Reshaping a minibinder against a Paracoccus DUF4325 protein

A tyrosine on a loop, offering both an aromatic ring and a hydroxyl group, is the most distinctive residue at this site on the target, a DUF4325 domain-containing protein from Paracoccus. The binder was a helical protein of 87 residues. All structures and outcomes here were computed, and none was measured in an experiment.

Target sequence: MVIHVKDHLSGCATNEDGEALLTLVDREIRDRGVAHVDFHGVIYVTTSFVNSAFLPLLDRMSFDEVKGRLKVTGALPQIADMVRRRMADTASRVAA

Starting binder: SALEKLSIESIKNPQGINEQVDLVVEILQQGRLPELLKVLKRQSKKVKTKYQKQAFKIFEAIFLDFRKKFPGDPNMEELIKVAKAAA

Modelled complex:
């Protein structure tokens, strides 16, 4: 299943919004090995949202595994860059 | 405070946009609309770069989302107008 954020979430601003997305992502990874998150139509996200939606994946798997199992599409450049940077920065601190 | 940190002139890349989005959302969640309007009205006059214009386009979207939480508030309507004009 493609997770179209605009269809599944009412917003991308709160920790609760991020937790809702994480639930869907966890399920898709468990059931299909890959989660595809599509941000088409999403104009902004907050750091709180990104932190709660994606960073817990690094508690469950390595960053290399996340890169292979999490596909993000349709994101504006600043959103895509935030997700990538937050994940990479968090993974670096764990590895150090 | 978020109001003290809000600086459109500091935006130089996509991550600078993200930093200002976080601040604007925080200020709106605190309900400080007149103070936000005063700051953004002043700073909107200094918009020059594509990243700064993109930030104001995103601020318009944020203000439209928050309008439902501040029904009839003239500060919210002016914020939308300022963001639309600056983008």
């Amino acid at each position: 299943m493609v997770i179209h954020v605009k269809d599944h979430l009412s917003g991308c601003a709160t920790n609760e919004d991020g937790e809702a997305l994480l639930t869907l992502v966890d399920r898709e990874i468990r059931d299909r090995g890959v989660a595809h998150v599509d941000f088409h139509g999403v104009i902004y996200v907050t750091t709180s949202f990104v932190n709660s939606a994606f960073l817990p994946l690094l508690d469950r798997m390595s960053f290399d595994e996340v890169k292979g199992r999490l596909k993000v599409t349709g994101a504006l450049p600043q959103i895509a860059d935030m997700v990538r940077r937050r994940m990479a920065d968090t993974a670096s601190r764990v590895a150090a | 405070s978020a109001l003290e940190k809000l600086s459109i002139e500091s935006i130089k890349n996509p991550q600078g946009i993200n930093e200002q989005v976080d601040l604007v959302v925080e200020i709106l969640q605190q309900g400080r609309l007149p103070e936000l309007l005063k700051v953004l009205k002043r700073q909107s006059k200094k918009v020059k770069t594509k990243y700064q214009k993109q930030a104001f386009k995103i601020f318009e979207a944020i203000f439209l989302d928050f309008r439902k939480k501040f029904p009839g508030d003239p500060n919210m309507e002016e914020l939308i107008k300022v963001a639309k004009a600056a983008a």

Initially, the binder's first helix placed Val21 against that tyrosine, Tyr44, and Val25 against target Thr46. Its Gln15, Asn18 and Asp22 hydrogen-bonded to target Asp81, the Gln78 backbone and Thr47, respectively. On the binder's third helix, Ala61 rested on target Ile43, while Ile62 and Asp65 met Tyr44. Each step made swaps in the best design so far and was compared with it; swaps were kept only if predicted to help.

The first step changed alanine 61 to valine and isoleucine 62 to glutamine. Predicted affinity was far lower, and no reliable complex emerged. Binder Ile62 had lain against target Tyr44, and a polar amide was probably a poor replacement beside that ring.

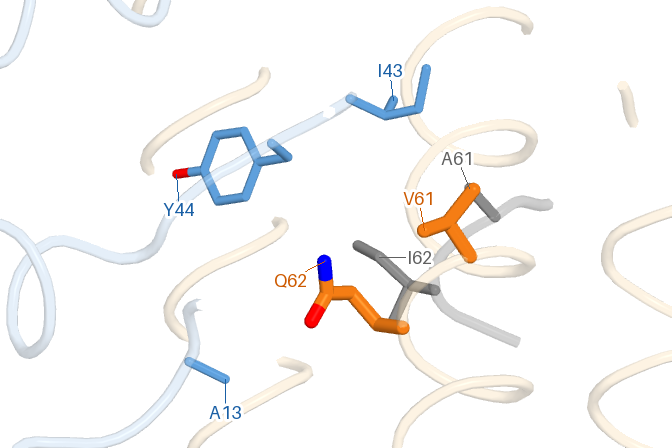
Alanine 61 to valine and isoleucine 62 to glutamine near target Ala13, Ile43 and Tyr44, with old side chains gray, new ones orange and target residues blue. Dashes in these pictures mark polar contacts in a single prediction; only those that persist from model to model count as bonds in the text.

Changing alanine 61 to valine and isoleucine 62 to valine was computed to be favorable, and both swaps were kept. Binder Val62 preserved the contact with target Tyr44, while Val61 reached Tyr44 as well as Ile43. Only position 62 distinguished this variant from the previous one, showing that valine suited it much better than glutamine.

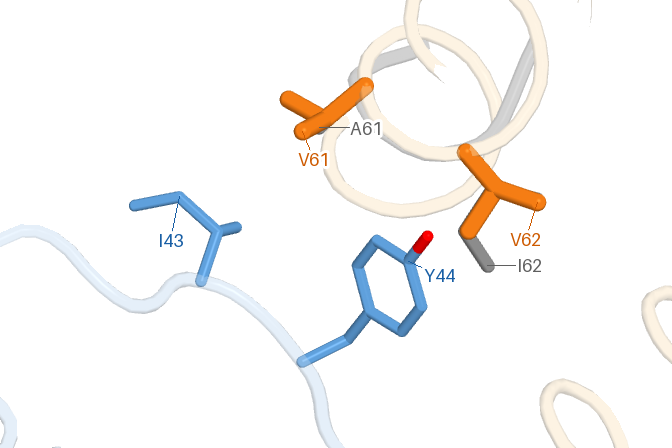
Alanine 61 to valine and isoleucine 62 to valine beside target Ile43 and Tyr44.

Next came glutamine 43 to leucine and valine 61 to alanine, which together were expected to hurt. Binder position 43, on the second helix, had no lasting target contact with either side chain. Ala61 still met target Ile43 but fell short of Tyr44, the likelier cause.

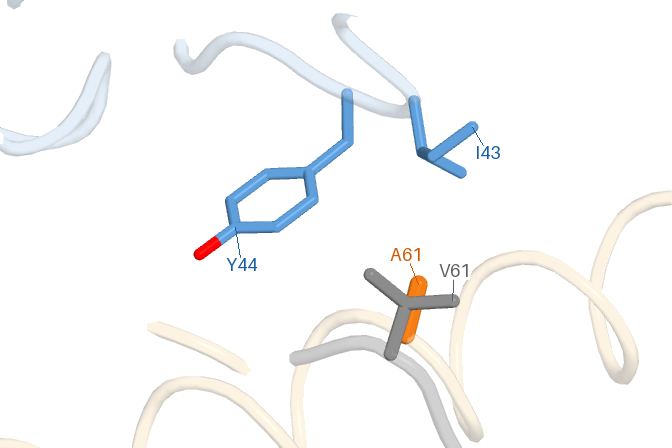
Valine 61 to alanine beside target Ile43 and Tyr44.

A step combining glutamate 19 to arginine, leucine 23 to lysine and valine 61 to alanine scored below the best design so far. Binder positions 19 and 23 made no consistent target contact before or after. Ala61 again missed target Tyr44, binder Val21 lost that ring too, and binder Asn18 let go of target Gln78.

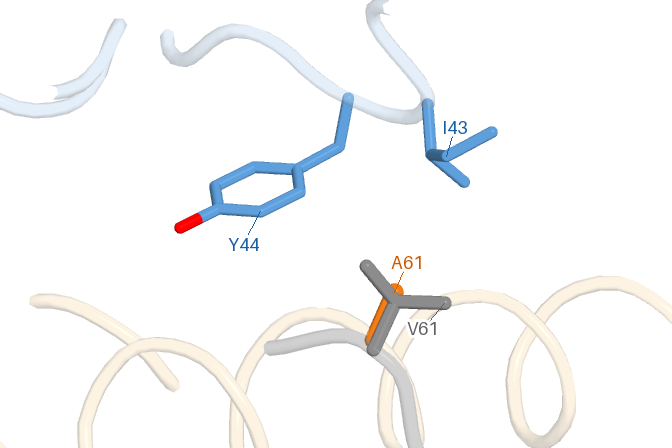
Valine 61 to alanine, drawn with target Ile43 and Tyr44.

With glutamine 15 to tyrosine and aspartate 22 to glutamine, predicted affinity was lower. Binder Tyr15 lay against target Pro77, Gln78 and Asp81, without the former hydrogen bond to Asp81. Binder Gln22 bonded to the target's Val45 backbone and touched Met82, abandoning Thr47. Binder Asn18 and Asp65 also lost contacts, so the new interactions apparently did not repay the old.

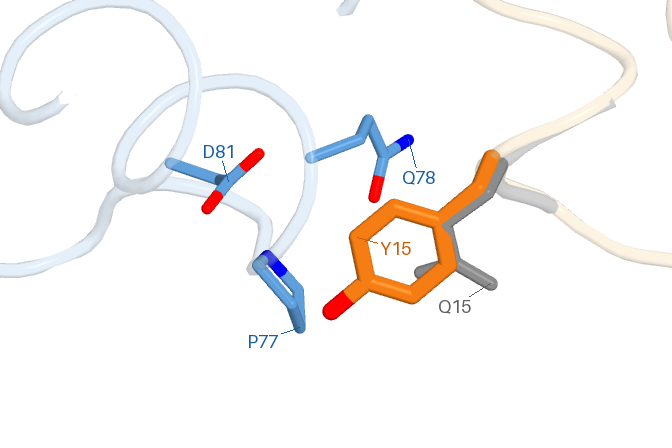
Glutamine 15 to tyrosine near target Pro77, Gln78 and Asp81, with the old binder overlaid on the new pose.

Swapping aspartate 22 to leucine and glutamine 29 to tyrosine was predicted to be very harmful, leaving the binder's placement uncertain. Binder Gln29 had only grazed target Ala13 and Thr14, but Asp22 had hydrogen-bonded to both the backbone and side chain of Thr47. Leucine's side chain cannot accept such bonds, which plausibly mattered more.

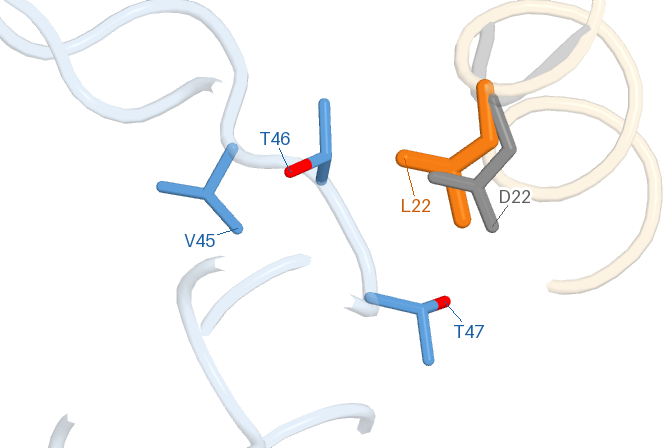
Aspartate 22 to leucine, overlaid on the earlier pose near target Val45, Thr46 and Thr47.

The combination of glutamine 29 to glutamate, isoleucine 58 to phenylalanine and aspartate 65 to serine was computed to be unfavorable. The binder shifted, with Glu29 brushing target Ser48 and Phe58 meeting Tyr44 as Ile58 had. Binder Ser65 rested on target Ala13, giving up the hydrogen bond to Tyr44. Binder Asn18 bonded to that tyrosine instead but left target Gln78, and binder Gln15 lost its bond to Asp81. The rearrangement obscured each swap's share.

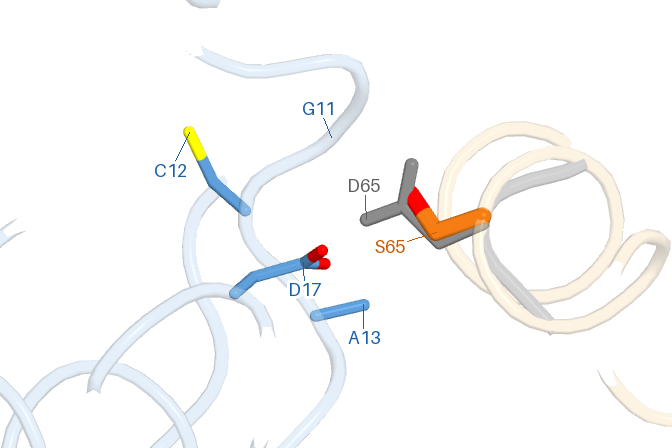
Aspartate 65 to serine near target Gly11, Cys12, Ala13 and Asp17, with the old binder overlaid on the new pose.

Aspartate 22 to proline, paired with valine 61 to isoleucine, scored far below the best design so far. No dependable pose was found. Proline could not replace binder Asp22's bonds to target Thr47, and it tends to disrupt helices. Whether the larger Ile61 fitted against target Ile43 and Tyr44 remained unknown.

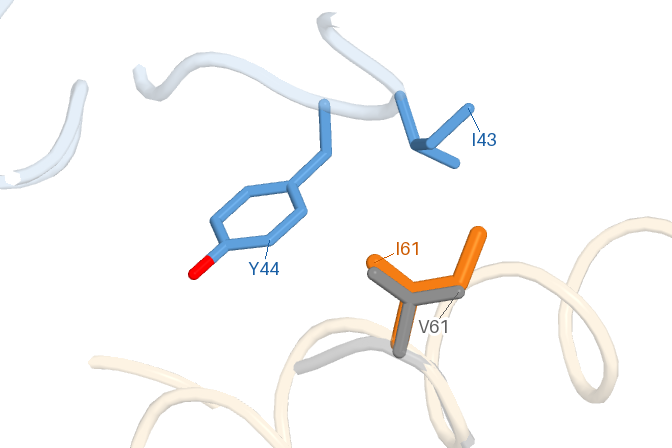
Valine 61 to isoleucine, overlaid on the earlier pose beside target Ile43 and Tyr44.

Another step changed glutamine 15 to glutamate, glutamine 29 to leucine and valine 61 to alanine, and was expected to hurt. Binder Glu15 traded the hydrogen bond to target Asp81 for a salt bridge with Arg85, while Leu29 only skimmed target Thr14. Ala61 once more lacked the Tyr44 contact. Its recurrence in unfavorable variants suggested that valine fitted better, although this swap was never tested alone.

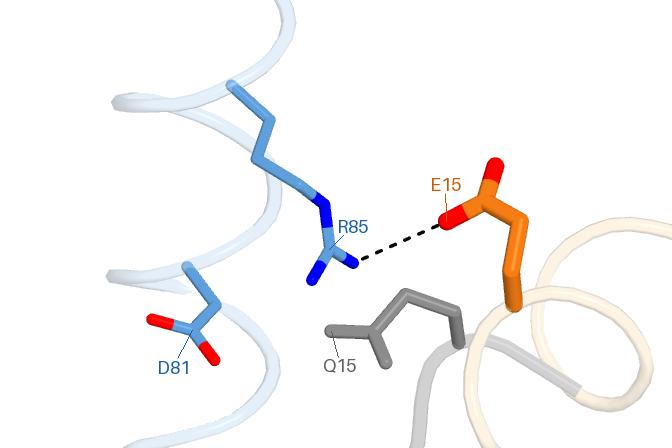
Glutamine 15 to glutamate near target Asp81 and Arg85.

After isoleucine 58 to leucine and phenylalanine 66 to methionine, predicted affinity was much lower. The complex could not be modelled with confidence. Binder Ile58 had rested on target Tyr44, which Phe66 touched only lightly. Both replacements were hydrophobic, so shape or the binder's own packing may have mattered, but the contacts did not settle it.

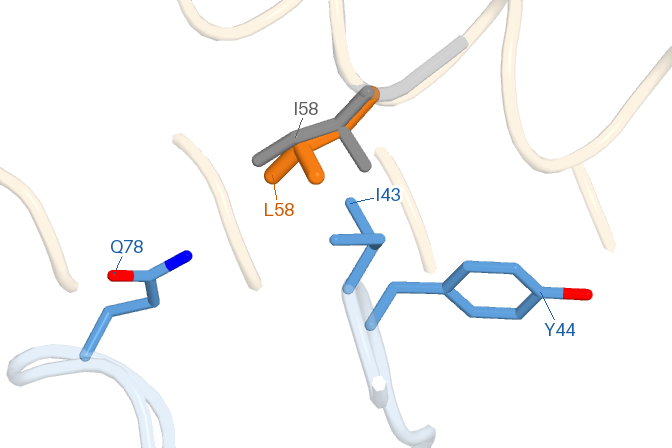
Isoleucine 58 to leucine, overlaid on the earlier pose near target Ile43, Tyr44 and Gln78.

Changing valine 21 to phenylalanine and aspartate 65 to serine was computed to be strongly unfavorable, with no trustworthy binding arrangement. Both binder positions had contacted target Tyr44. Phenylalanine may have crowded the ring, while serine had already failed to keep aspartate's hydrogen bond in an earlier step.

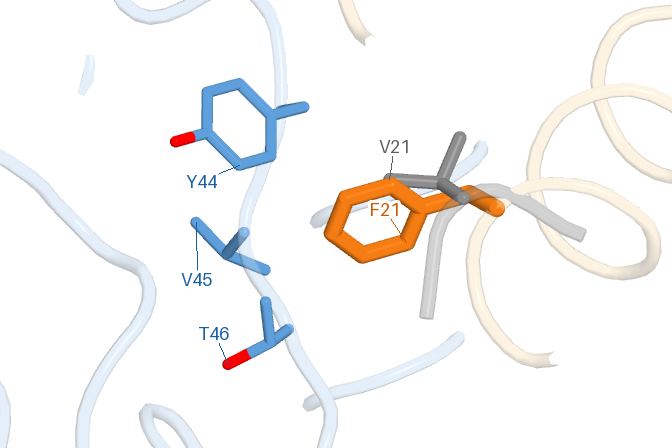
Valine 21 to phenylalanine near target Tyr44, Val45 and Thr46.

The pairing of glutamine 15 to arginine and isoleucine 58 to tyrosine was predicted to be very harmful. The binder found no convincing position. Its Gln15 had touched target Arg85, which might repel another arginine, and Tyr58 brought a bulky ring to where isoleucine had met target Tyr44. Either could have been responsible.

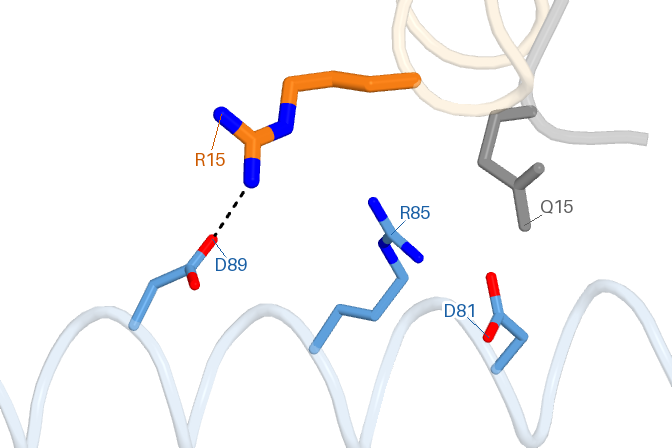
Glutamine 15 to arginine near target Asp81, Arg85 and Asp89.

Glutamine 15 to lysine, valine 21 to glutamate and valine 62 to threonine together scored far below the best design so far. Again the pose was unresolved. Binder Lys15 put a positive charge where glutamine had touched target Arg85, and the other swaps made nonpolar neighbors of target Tyr44 charged or polar. As with glutamine at 62, polarity there was a plausible liability.

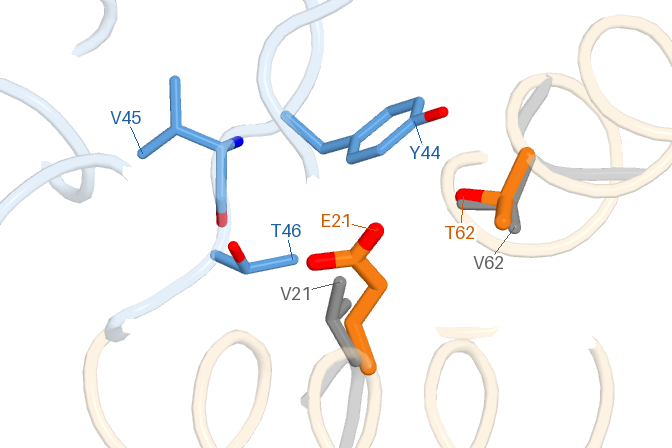
Valine 21 to glutamate and valine 62 to threonine, overlaid on the earlier pose near target Tyr44, Val45 and Thr46.

With glutamate 19 to arginine and leucine 79 to methionine, predicted affinity was higher, and both swaps were carried forward. Neither binder position, on the first and fourth helices, touched the target consistently, so the effect was presumably indirect. Binder Val25 and Phe66 gained contact with target Ala13, and Ile58 with Ile43. Meanwhile, binder Gln15 and Asn18 lost their hydrogen bonds, and Asp65 stopped packing against target Tyr44. Arg19 had also appeared in an unfavorable variant, so its own value was unclear.

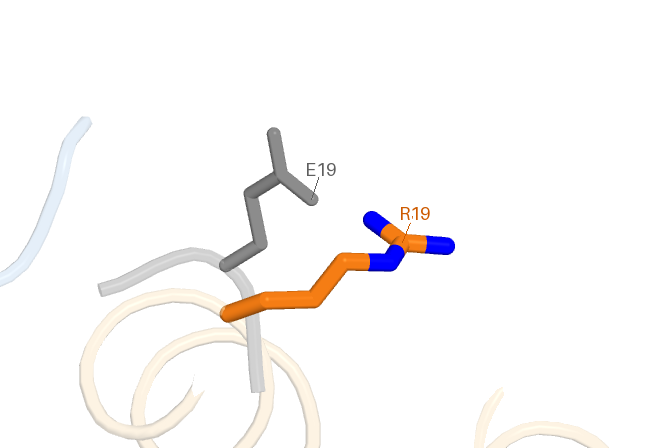
Glutamate 19 to arginine, with no target residue close enough to draw.

A step with proline 14 to aspartate, asparagine 18 to histidine and lysine 69 to arginine was predicted to be helpful, and all were retained. Binder Asp14 lay against target Gln78 as proline had, and Arg69 brushed target Asp17 as well as Thr14. Where binder Asn18 had simply touched target Met82, His18 also packed against Thr46 and hydrogen-bonded to Thr47 and the Val45 backbone. Histidine's ring, which can donate and accept hydrogen bonds, was the likeliest contributor, though it was not isolated.

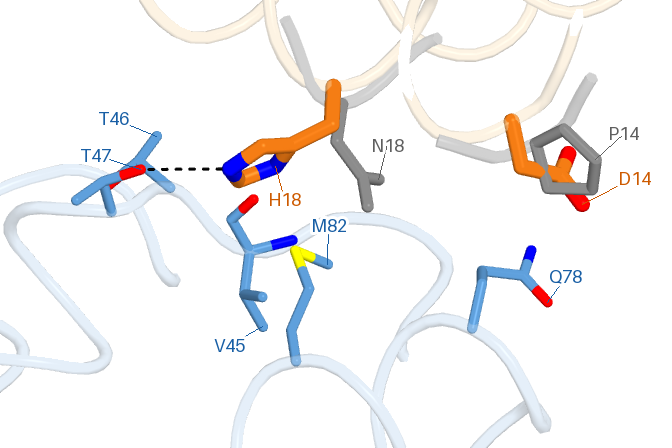
Asparagine 18 to histidine and proline 14 to aspartate near target Val45, Thr46, Thr47, Gln78 and Met82.

Swapping aspartate 65 to glutamine and arginine 69 to lysine was expected to hurt badly, and yielded no credible pose. Binder Asp65 had rested on target Gly11 and hydrogen-bonded to Tyr44, whereas Arg69 only grazed the target. Lysine had been tolerated at 69 before, so suspicion fell mainly on the longer, uncharged Gln65.

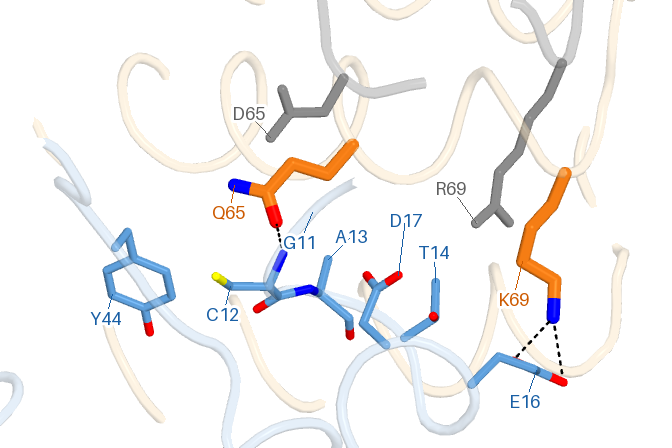
Aspartate 65 to glutamine and arginine 69 to lysine near target Gly11, Ala13, Thr14, Asp17 and Tyr44.

The best design overall carried Asp14, His18, Arg19, Val61, Val62, Arg69 and Met79. Its predicted affinity was far higher than the starting binder's, and its interface was modelled with confidence.

Final binder: SALEKLSIESIKNDQGIHRQVDLVVEILQQGRLPELLKVLKRQSKKVKTKYQKQAFKIFEVVFLDFRKRFPGDPNMEEMIKVAKAAA

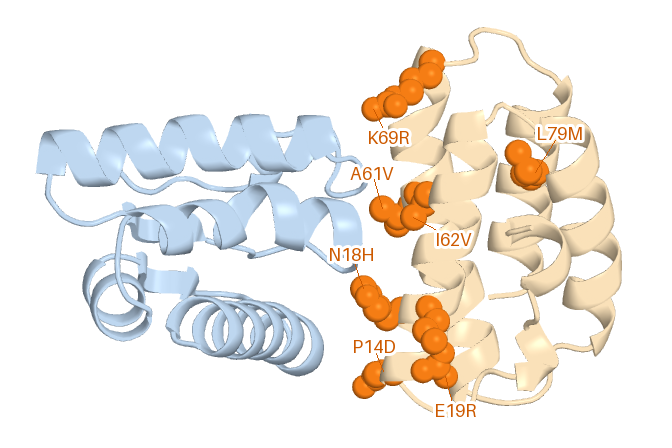
The whole final complex, with the target pale blue, the binder pale orange and side chains that differ from the start as orange spheres.

The predictions favored compact, branched, nonpolar side chains against target Ile43 and Tyr44, supplied by binder Ile58, Val61 and Val62, with Asp65 accepting a hydrogen bond from the tyrosine. Along target Val45 to Thr47, they favored hydrogen-bonding partners, binder His18 and Asp22. Binder Val25 and Phe66 added nonpolar cover at target Ala13. They disfavored polar residues at binder position 62 and, less certainly because swaps came in groups, alanine at 61, aromatic rings at 21 or 58, and replacing either Asp22 or Asp65.